The target is a bacterial DUF1330 domain-containing protein.

Target sequence: MSAYLVGDITITDAEAYAEYAKLVPSIIEKHAGRYLVRGGNAEIREGDWEPDRMVVLEFPSKQAAIDFLEDPAYAPVAAIRHANAETRLVLVEGYE

Starting nanobody (VHH), numbered sequentially along the chain: QVQLQESGGGLVQPGGSLRLSCAASGFTFSSYYMRWVRQAPEKGLEWVSTIMKKGSKTYYKDSVKGRFTVSRDNAKNTLYLQMNSLKPEDAAQYYCARLDYRSGSLSYRGQGTQVTVSS

Predicted structure:
Amino acid sequence: MSAYLVGDITITDAEAYAEYAKLVPSIIEKHAGRYLVRGGNAEIREGDWEPDRMVVLEFPSKQAAIDFLEDPAYAPVAAIRHANAETRLVLVEGYE
Amino acid sequence: QVQLQESGGGLVQPGGSLRLSCAASGFTFSSYYMRWVRQAPEKGLEWVSTIMKKGSKTYYKDSVKGRFTVSRDNAKNTLYLQMNSLKPEDAAQYYCARLDYRSGSLSYRGQGTQVTVSS
Repeated sequence: MSAYLVGDITITDAEAYAEYAKLVPSIIEKHAGRYLVRGGNAEIREGDWEPDRMVVLEFPSKQAAIDFLEDPAYAPVAAIRHANAETRLVLVEGYE
Repeated sequence: QVQLQESGGGLVQPGGSLRLSCAASGFTFSSYYMRWVRQAPEKGLEWVSTIMKKGSKTYYKDSVKGRFTVSRDNAKNTLYLQMNSLKPEDAAQYYCARLDYRSGSLSYRGQGTQVTVSS
């Protein structure tokens, strides 16, 4: 059953954040993840959620997504994002 | 074409105030978070402030919290930065900016407006 990491990222220091954006794809790929959305235009249709930069990652399983998040190689890369953006991130199980 | 034009900079004494404006065109202004960034000589761009699409929430670099207020008027496609209690450290070229969402970079900036704080 696929799983998805859905992120709404408010970048504060964009030059510093760019290093995260360069480093993270290879770690995602190591865990068989792929981008479904990477900064695509997000249009508000209903409600009061005001997303900024949206990302959606697909993983082959919830465990694969957890393994990505907990990979020791990801920790120093994730720290770049934590220092230079405010993120709302959820892990969601897929329908299939 | 995305166009951003800053104005309102000038020379001010320490402790003084300035209000910057940024006129936006060429995109749906209300669909984007907007940002103020600044650049002092021989330094990189420094993030100053961010405001949500509807202006419902604002974010500030710690060194300007309580002194600077970002606001927007979506009907006029205009972004503002009210700067109070200005310090010599605030002297810089100020830019309003919009992210390029695909790259995550601040590729969309105007020409900037200079803020000078004389002692």

All structures and outcomes here are computed predictions, and none has been tested experimentally.

Trial 1, R35N, ranked far worse than the start. In the binder's CDR1, Arg35 had formed a salt bridge with target Asp52 and a hydrogen bond to the backbone of target Ile11. With asparagine, no reliable complex was predicted. A short, neutral side chain probably could not span both partners.

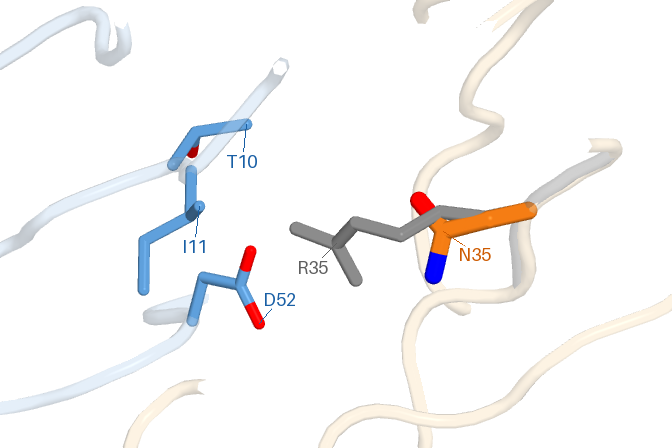
R35N laid onto the earlier design's pose, with the old side chain gray, the new one orange, and target Thr10, Ile11 and Asp52 blue. In every panel, a dashed line is a polar contact in that particular model; the description keeps to bonds found in a majority of the models.

In trial 2, G104L was predicted to bind better. Gly104 in CDR3 had only grazed target Ile11, Ala14 and Arg53, whereas leucine packed against target Arg53 and the helical residues Tyr17 and Ala18. Binder Arg102 lost its backbone hydrogen bond to target Arg53, but the added nonpolar contact apparently outweighed that. This variant became the running best.

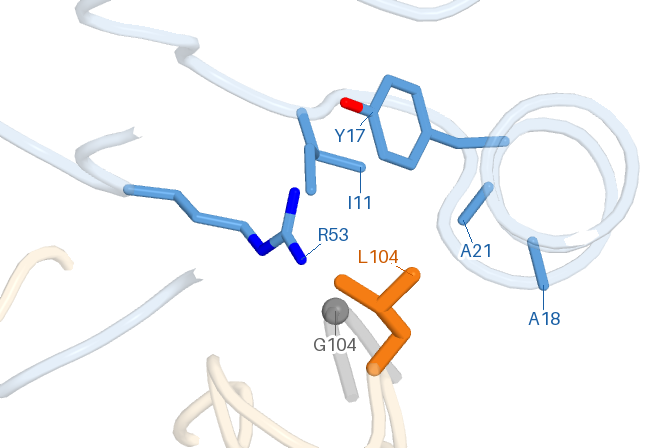
G104L beside target Ile11, Tyr17, Ala18, Ala21 and Arg53.

Trial 3, Y33N+Y101Q, scored about level with the running best and was not kept. Tyr33 in CDR1 had rested against target Thr10, Glu50, Pro51 and Asp52 and hydrogen-bonded to the Glu50 backbone. Asparagine exchanged all this for a hydrogen bond to Asp52. In CDR3, Gln101 reproduced the tyrosine's packing on target Gly39, Asp52 and Arg53, its hydrogen bond to Asp52 and its backbone bond to Arg53, suggesting that these contacts need no ring. Elsewhere, binder Leu99 gained contact with target Ala14, and binder Lys57 lost a salt bridge to target Glu86.

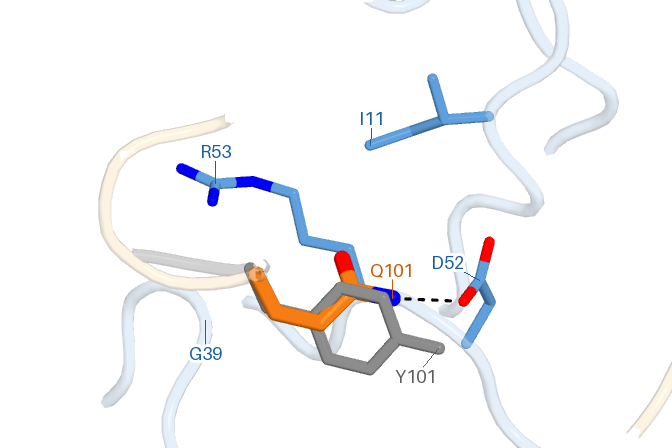
Y101Q among target Ile11, Gly39, Asp52 and Arg53.

K54R, in trial 4, was predicted to be neutral. Lys54 in CDR2 had packed against target Glu50 and bonded to it through its own backbone. Arginine preserved both interactions, reached target Ile44 and hydrogen-bonded to the backbone of target Gly47. The extra contacts brought no evident benefit, and lysine stayed.

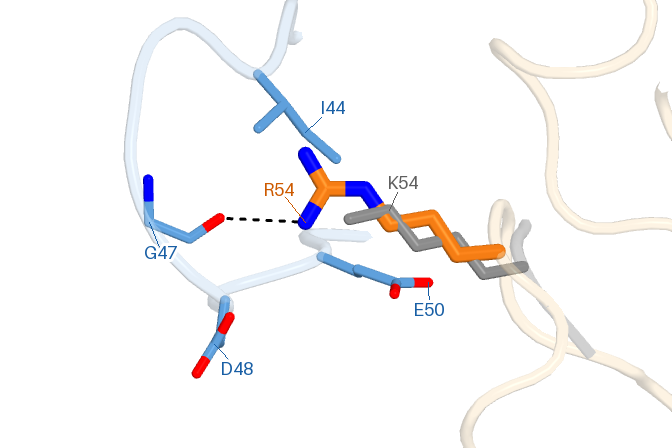
K54R with target Ile44, Gly47, Asp48 and Glu50.

Predicted binding was far weaker with L99W in trial 5. Leu99 in CDR3 had sat against target Ile11, a natural pairing of aliphatic side chains, and the tryptophan variant could not be placed with confidence. The indole may have been too bulky for that space.

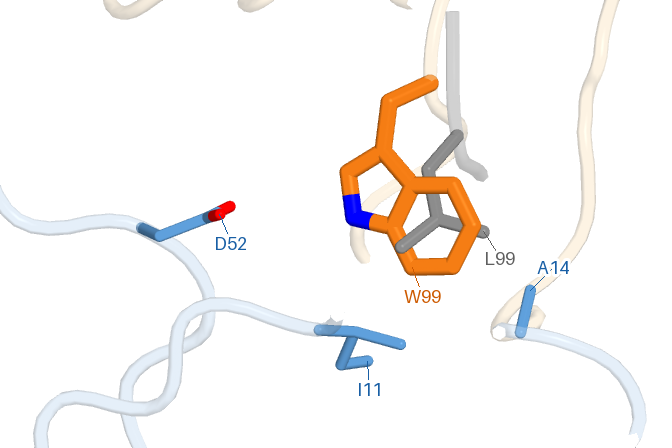
L99W near target Ile11, Ala14 and Asp52.

Trial 6, R35Y+M52S, ranked about the same as the running best. Binder Tyr35 gave up the salt bridge to target Asp52, but retained the bond to the Ile11 backbone and added packing on that residue. In CDR2, Ser52 touched target Glu50 as methionine had and also hydrogen-bonded to it. Target Glu86 lost its salt bridge with binder Lys57 and its hydrogen bond with binder Tyr59. Gains and losses may have cancelled, and neither replacement was carried forward.

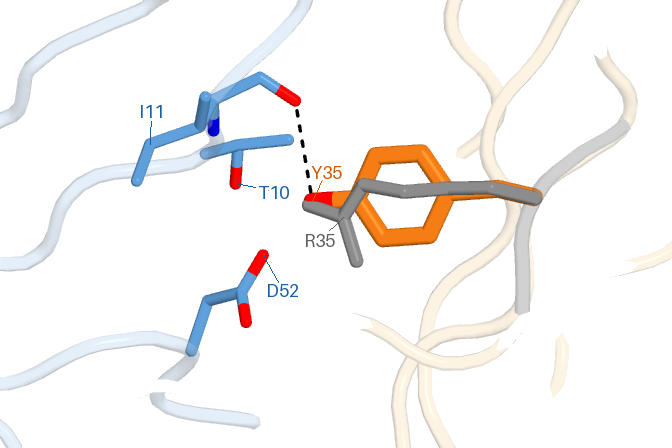
R35Y beside target Thr10, Ile11 and Asp52.

In trial 7, L99V+L106G scored far below the running best. These CDR3 leucines had contacted target Ile11 and Ala14, respectively, and no dependable binding mode emerged without them. Lost hydrophobic packing is a plausible cause, though this trial alone could not separate the two replacements.

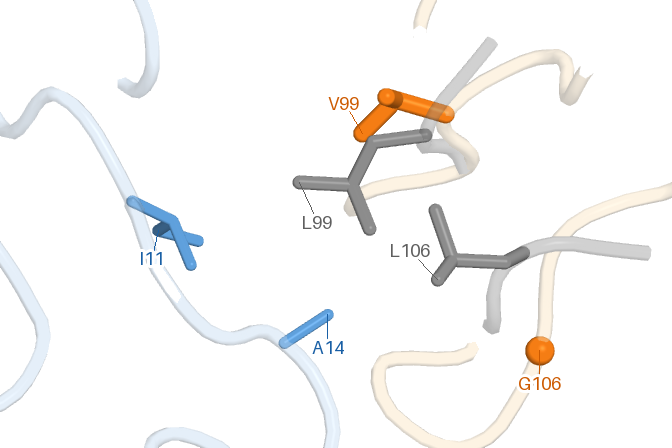
L99V+L106G with target Ile11 and Ala14.

R35Y+Y59V, trial 8, was predicted to bind much worse. Tyr59 in CDR2 had lain against target Thr10 and Glu86 and hydrogen-bonded to the latter, while Arg35 engaged target Ile11 and Asp52. The variant had no convincing placement. Since R35Y had been tolerated alongside M52S, suspicion falls on the short, nonpolar valine, but Ser52 might instead have been compensating for Tyr35 in trial 6.

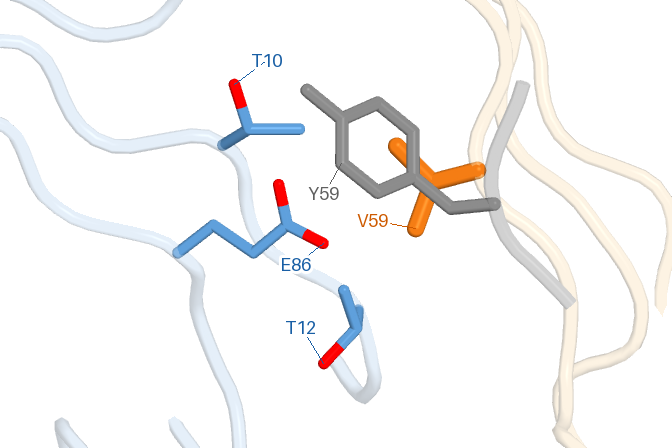
Y59V near target Thr10, Thr12 and Glu86.

Trial 9 combined R35I+L104W and ranked far worse, with no trustworthy complex to inspect. An isoleucine side chain cannot make Arg35's polar bonds to target Ile11 and Asp52, and tryptophan might crowd the patch of target Tyr17, Ala18 and Arg53 that Leu104 had covered. Either change could have been responsible.

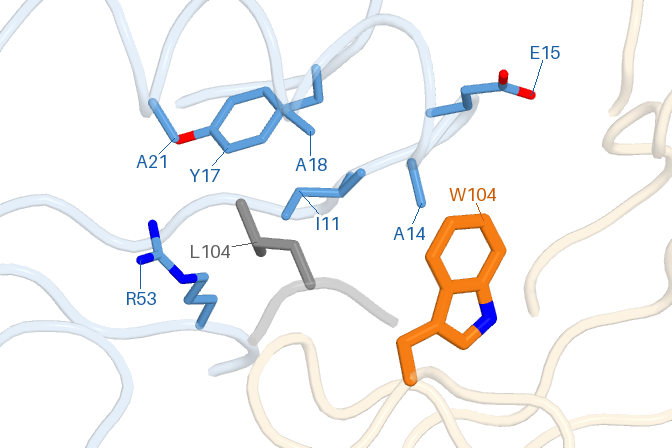
L104W laid onto the earlier design's pose, with target residues including Ala14, Tyr17, Ala18 and Arg53.

L99V alone, in trial 10, was predicted to be strongly deleterious. Binder Leu99 had reached target Ile11, and with valine the nanobody no longer docked reliably. Valine is also hydrophobic, but is shorter and branches closer to the backbone. Together with L99W, this suggests a need for leucine's particular size and shape. It also means that the drop in trial 7 need not have involved L106G.

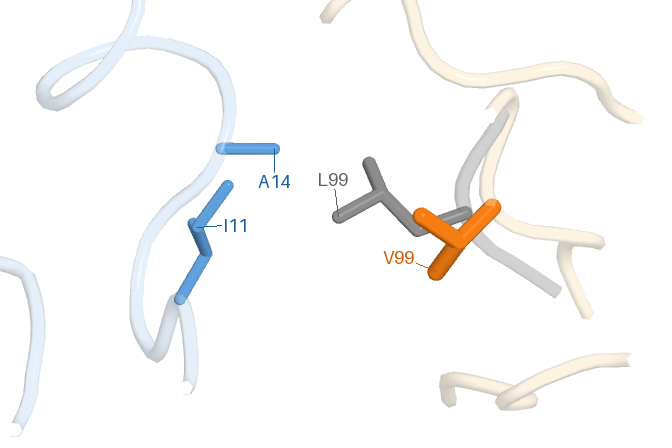
L99V beside target Ile11 and Ala14.

With Y33K+L99V in trial 11, predicted binding was again far weaker. The pair removed the binder's ring from the surface around target Pro51 and shortened the side chain facing target Ile11, leaving the binding mode uncertain. Lysine did not rescue L99V, but its own effect could not be judged.

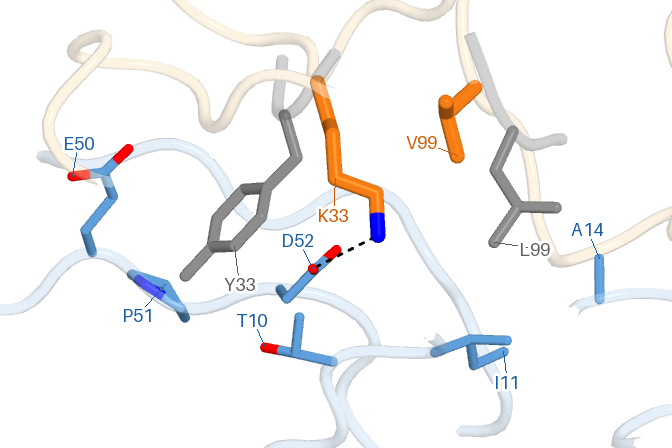
Y33K+L99V with target Thr10, Ile11, Ala14, Glu50, Pro51 and Asp52.

Trial 12, Y33A+K53R, scored above the running best. Binder Ala33 lost the tyrosine's broad packing and hydrogen bond and only brushed target Asp52, which binder Met52 now contacted. In CDR2, Lys53 had hydrogen-bonded to the backbone of target Pro51 and, through its own backbone, to target Glu50. Arginine kept both bonds, added one to the backbone of target Ala42 and packed against target Ile44. Its guanidinium group may be better at bridging backbone carbonyls, although neither replacement was tested alone. Both were carried forward.

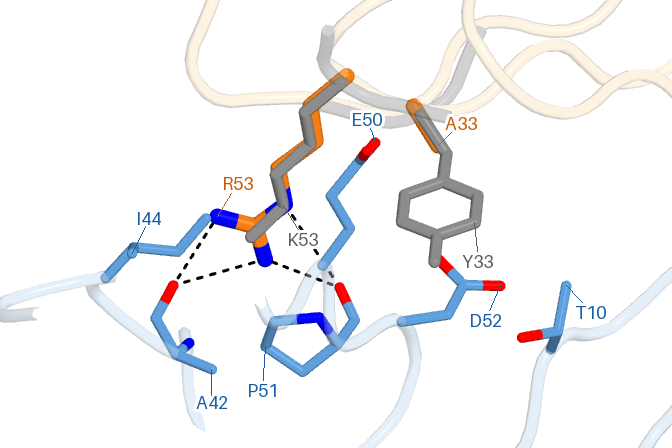
Y33A+K53R among target Thr10, Ala42, Ile44, Glu50, Pro51 and Asp52.

In trial 13, A33R+Y59N ranked far worse than this new running best. Binder Ala33 had hardly met target Asp52, while Tyr59 had covered target Thr10, Thr12 and Glu86. No credible pose was found for the variant. Loss of the ring at 59 would fit trial 8 as well, but a long, charged side chain at 33 could also have interfered.

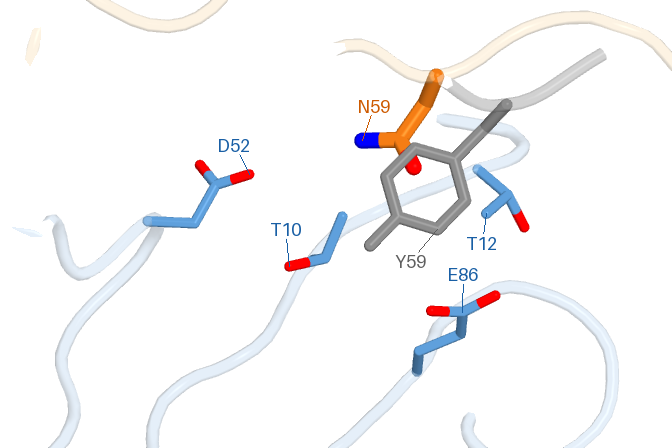
Y59N with target Thr10, Thr12, Asp52 and Glu86.

M52V left predicted binding essentially unchanged in trial 14 and was not adopted. Binder Met52 had packed against target Thr10, Glu50 and Asp52, whereas valine only skimmed the first two. Binder Arg53 also lost its backbone bond to target Glu50. Methionine's packing therefore seemed to contribute little.

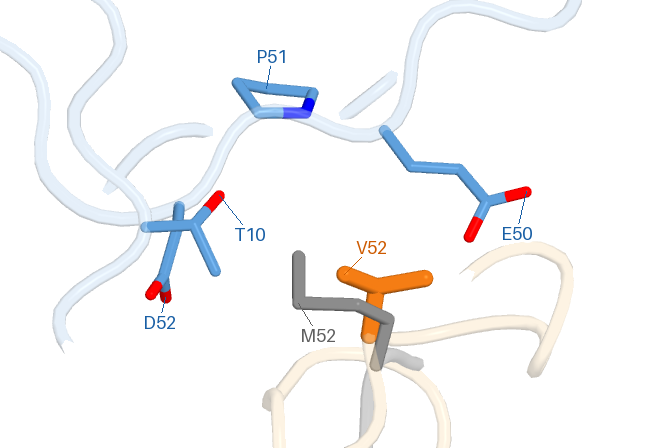
M52V near target Thr10, Glu50, Pro51 and Asp52.

Trial 15, Y32F, was predicted to be neutral. Either ring at this CDR1 position made only glancing contact with target Asn41, so the hydroxyl probably had little to do. A hydrogen bond from binder Ser56 to target Glu50 disappeared at no apparent cost. The running best stayed as it was.

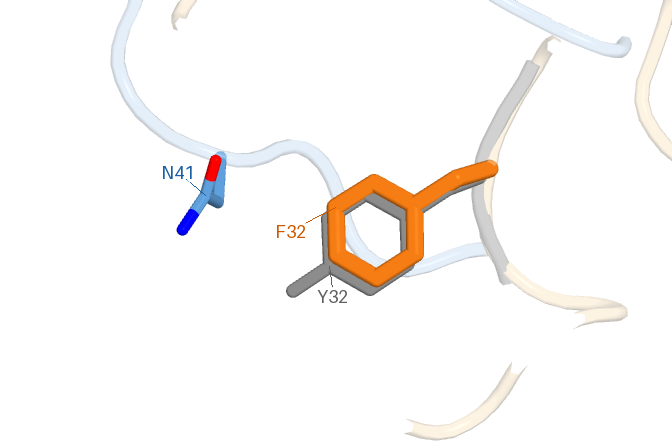
Y32F beside target Asn41.

S31N+A33Y, in trial 16, was predicted to bind better and became the running best. Neither serine nor asparagine at CDR1 position 31 held a steady contact with the target. The restored Tyr33 again lay against target Thr10, Glu50, Pro51 and Asp52 and bonded to the Glu50 backbone, while binder Met52 lost contact with Asp52. The contacts point to tyrosine as the likelier contributor, though an indirect effect of Asn31 cannot be excluded.

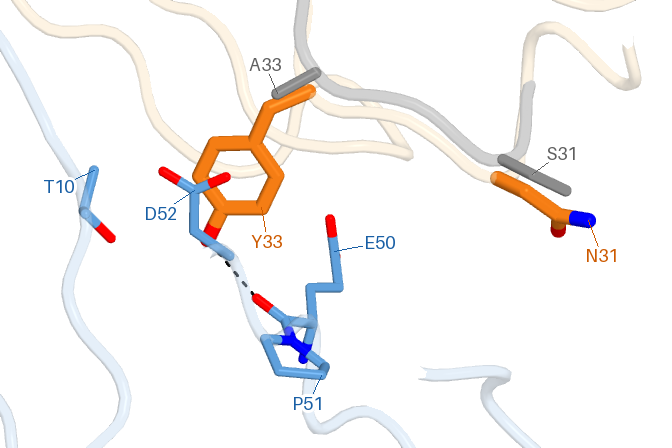
S31N+A33Y with target Thr10, Glu50, Pro51 and Asp52.

Trial 17, Y33F+R35Y, scored far below that design. Binder Phe33 still packed against target Thr10, Pro51 and Asp52, but lost both the packing and the hydrogen bond at Glu50. Binder Tyr35 kept the bond to the target's Ile11 backbone, packed on Ile11 and replaced the Asp52 salt bridge with a hydrogen bond. Binder Tyr59 gained contact with target Thr12. Losing the hydroxyl and the charge together may have been costly, though so many contacts survived that they only partly explain the size of the drop.

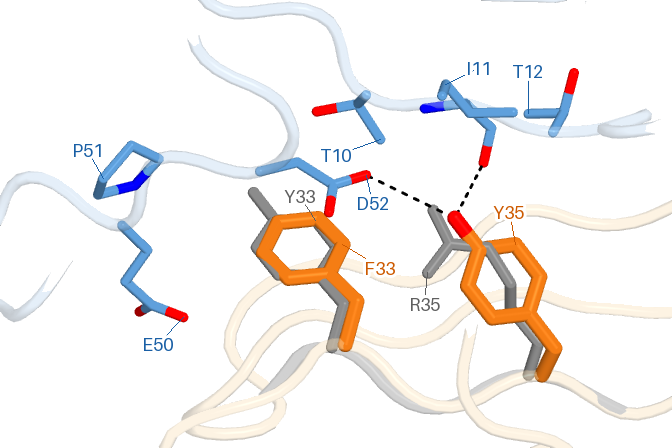
Y33F+R35Y among target Thr10, Ile11, Thr12, Glu50, Pro51 and Asp52.

In trial 18, Y33V+L99V was predicted to bind far worse. The binder lost its ring beside target Glu50 and Pro51 and its leucine against target Ile11, and could not be positioned reliably. Every variant containing L99V had fared this way, so the result said little about Val33.

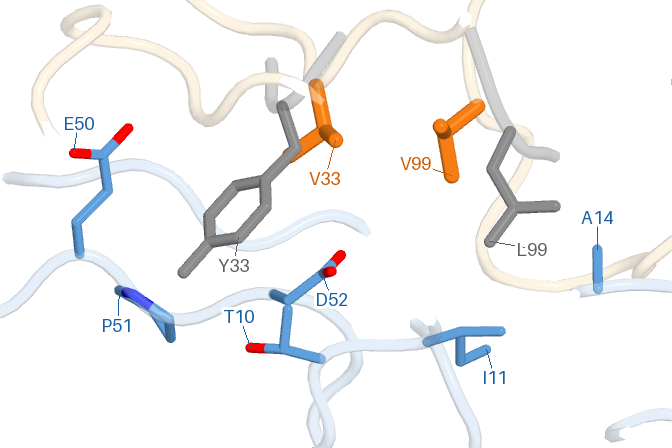
Y33V+L99V with target Thr10, Ile11, Ala14, Glu50, Pro51 and Asp52.

The best design overall was that of trial 16, which differed from the start by S31N+K53R+G104L. It ranked far better than the start, and its interface was predicted with moderate confidence.

Final sequence: QVQLQESGGGLVQPGGSLRLSCAASGFTFSNYYMRWVRQAPEKGLEWVSTIMRKGSKTYYKDSVKGRFTVSRDNAKNTLYLQMNSLKPEDAAQYYCARLDYRSLSLSYRGQGTQVTVSS

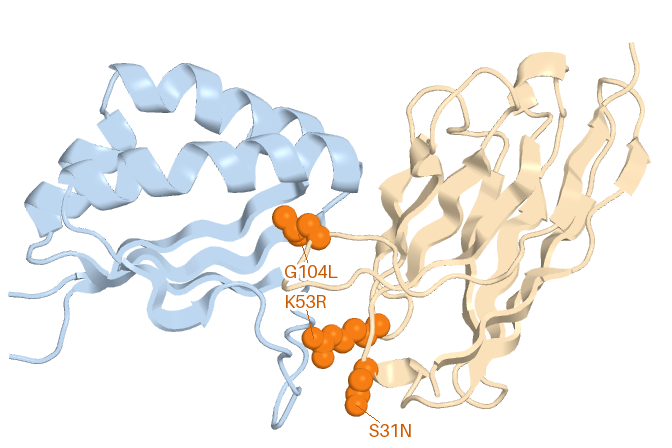
The whole final complex, with the target pale blue, the binder pale orange and the side chains of S31N+K53R+G104L as orange spheres.

Against this target, the predictions favor well-fitted aliphatic side chains in CDR3: leucine at 99 against target Ile11, and leucine at 104 against target Tyr17, Ala18 and Arg53. They also favor hydrogen-bond donors around the target's acidic Glu50 to Asp52 loop. In the best design, binder Arg35 paired with Asp52, Tyr33 supplied a ring and a hydroxyl, and the binder's Arg53 bridged the backbones of target Ala42 and Pro51. Binder Tyr59 covered target Thr10 and Glu86. The support for the choices at 33, 53 and 59 came only from combined replacements, and position 33 accepted smaller residues in some pairs.

Binder positions 32, 52, 54 and 101 looked more forgiving, accepting phenylalanine, valine, arginine and, in a pair, glutamine, respectively. The clearest things to avoid are valine or tryptophan at 99 and asparagine at 35. Replacing Tyr59 also looks risky, as does giving up Arg35 more generally, since predicted binding held up without it only when Tyr35 came with Ser52.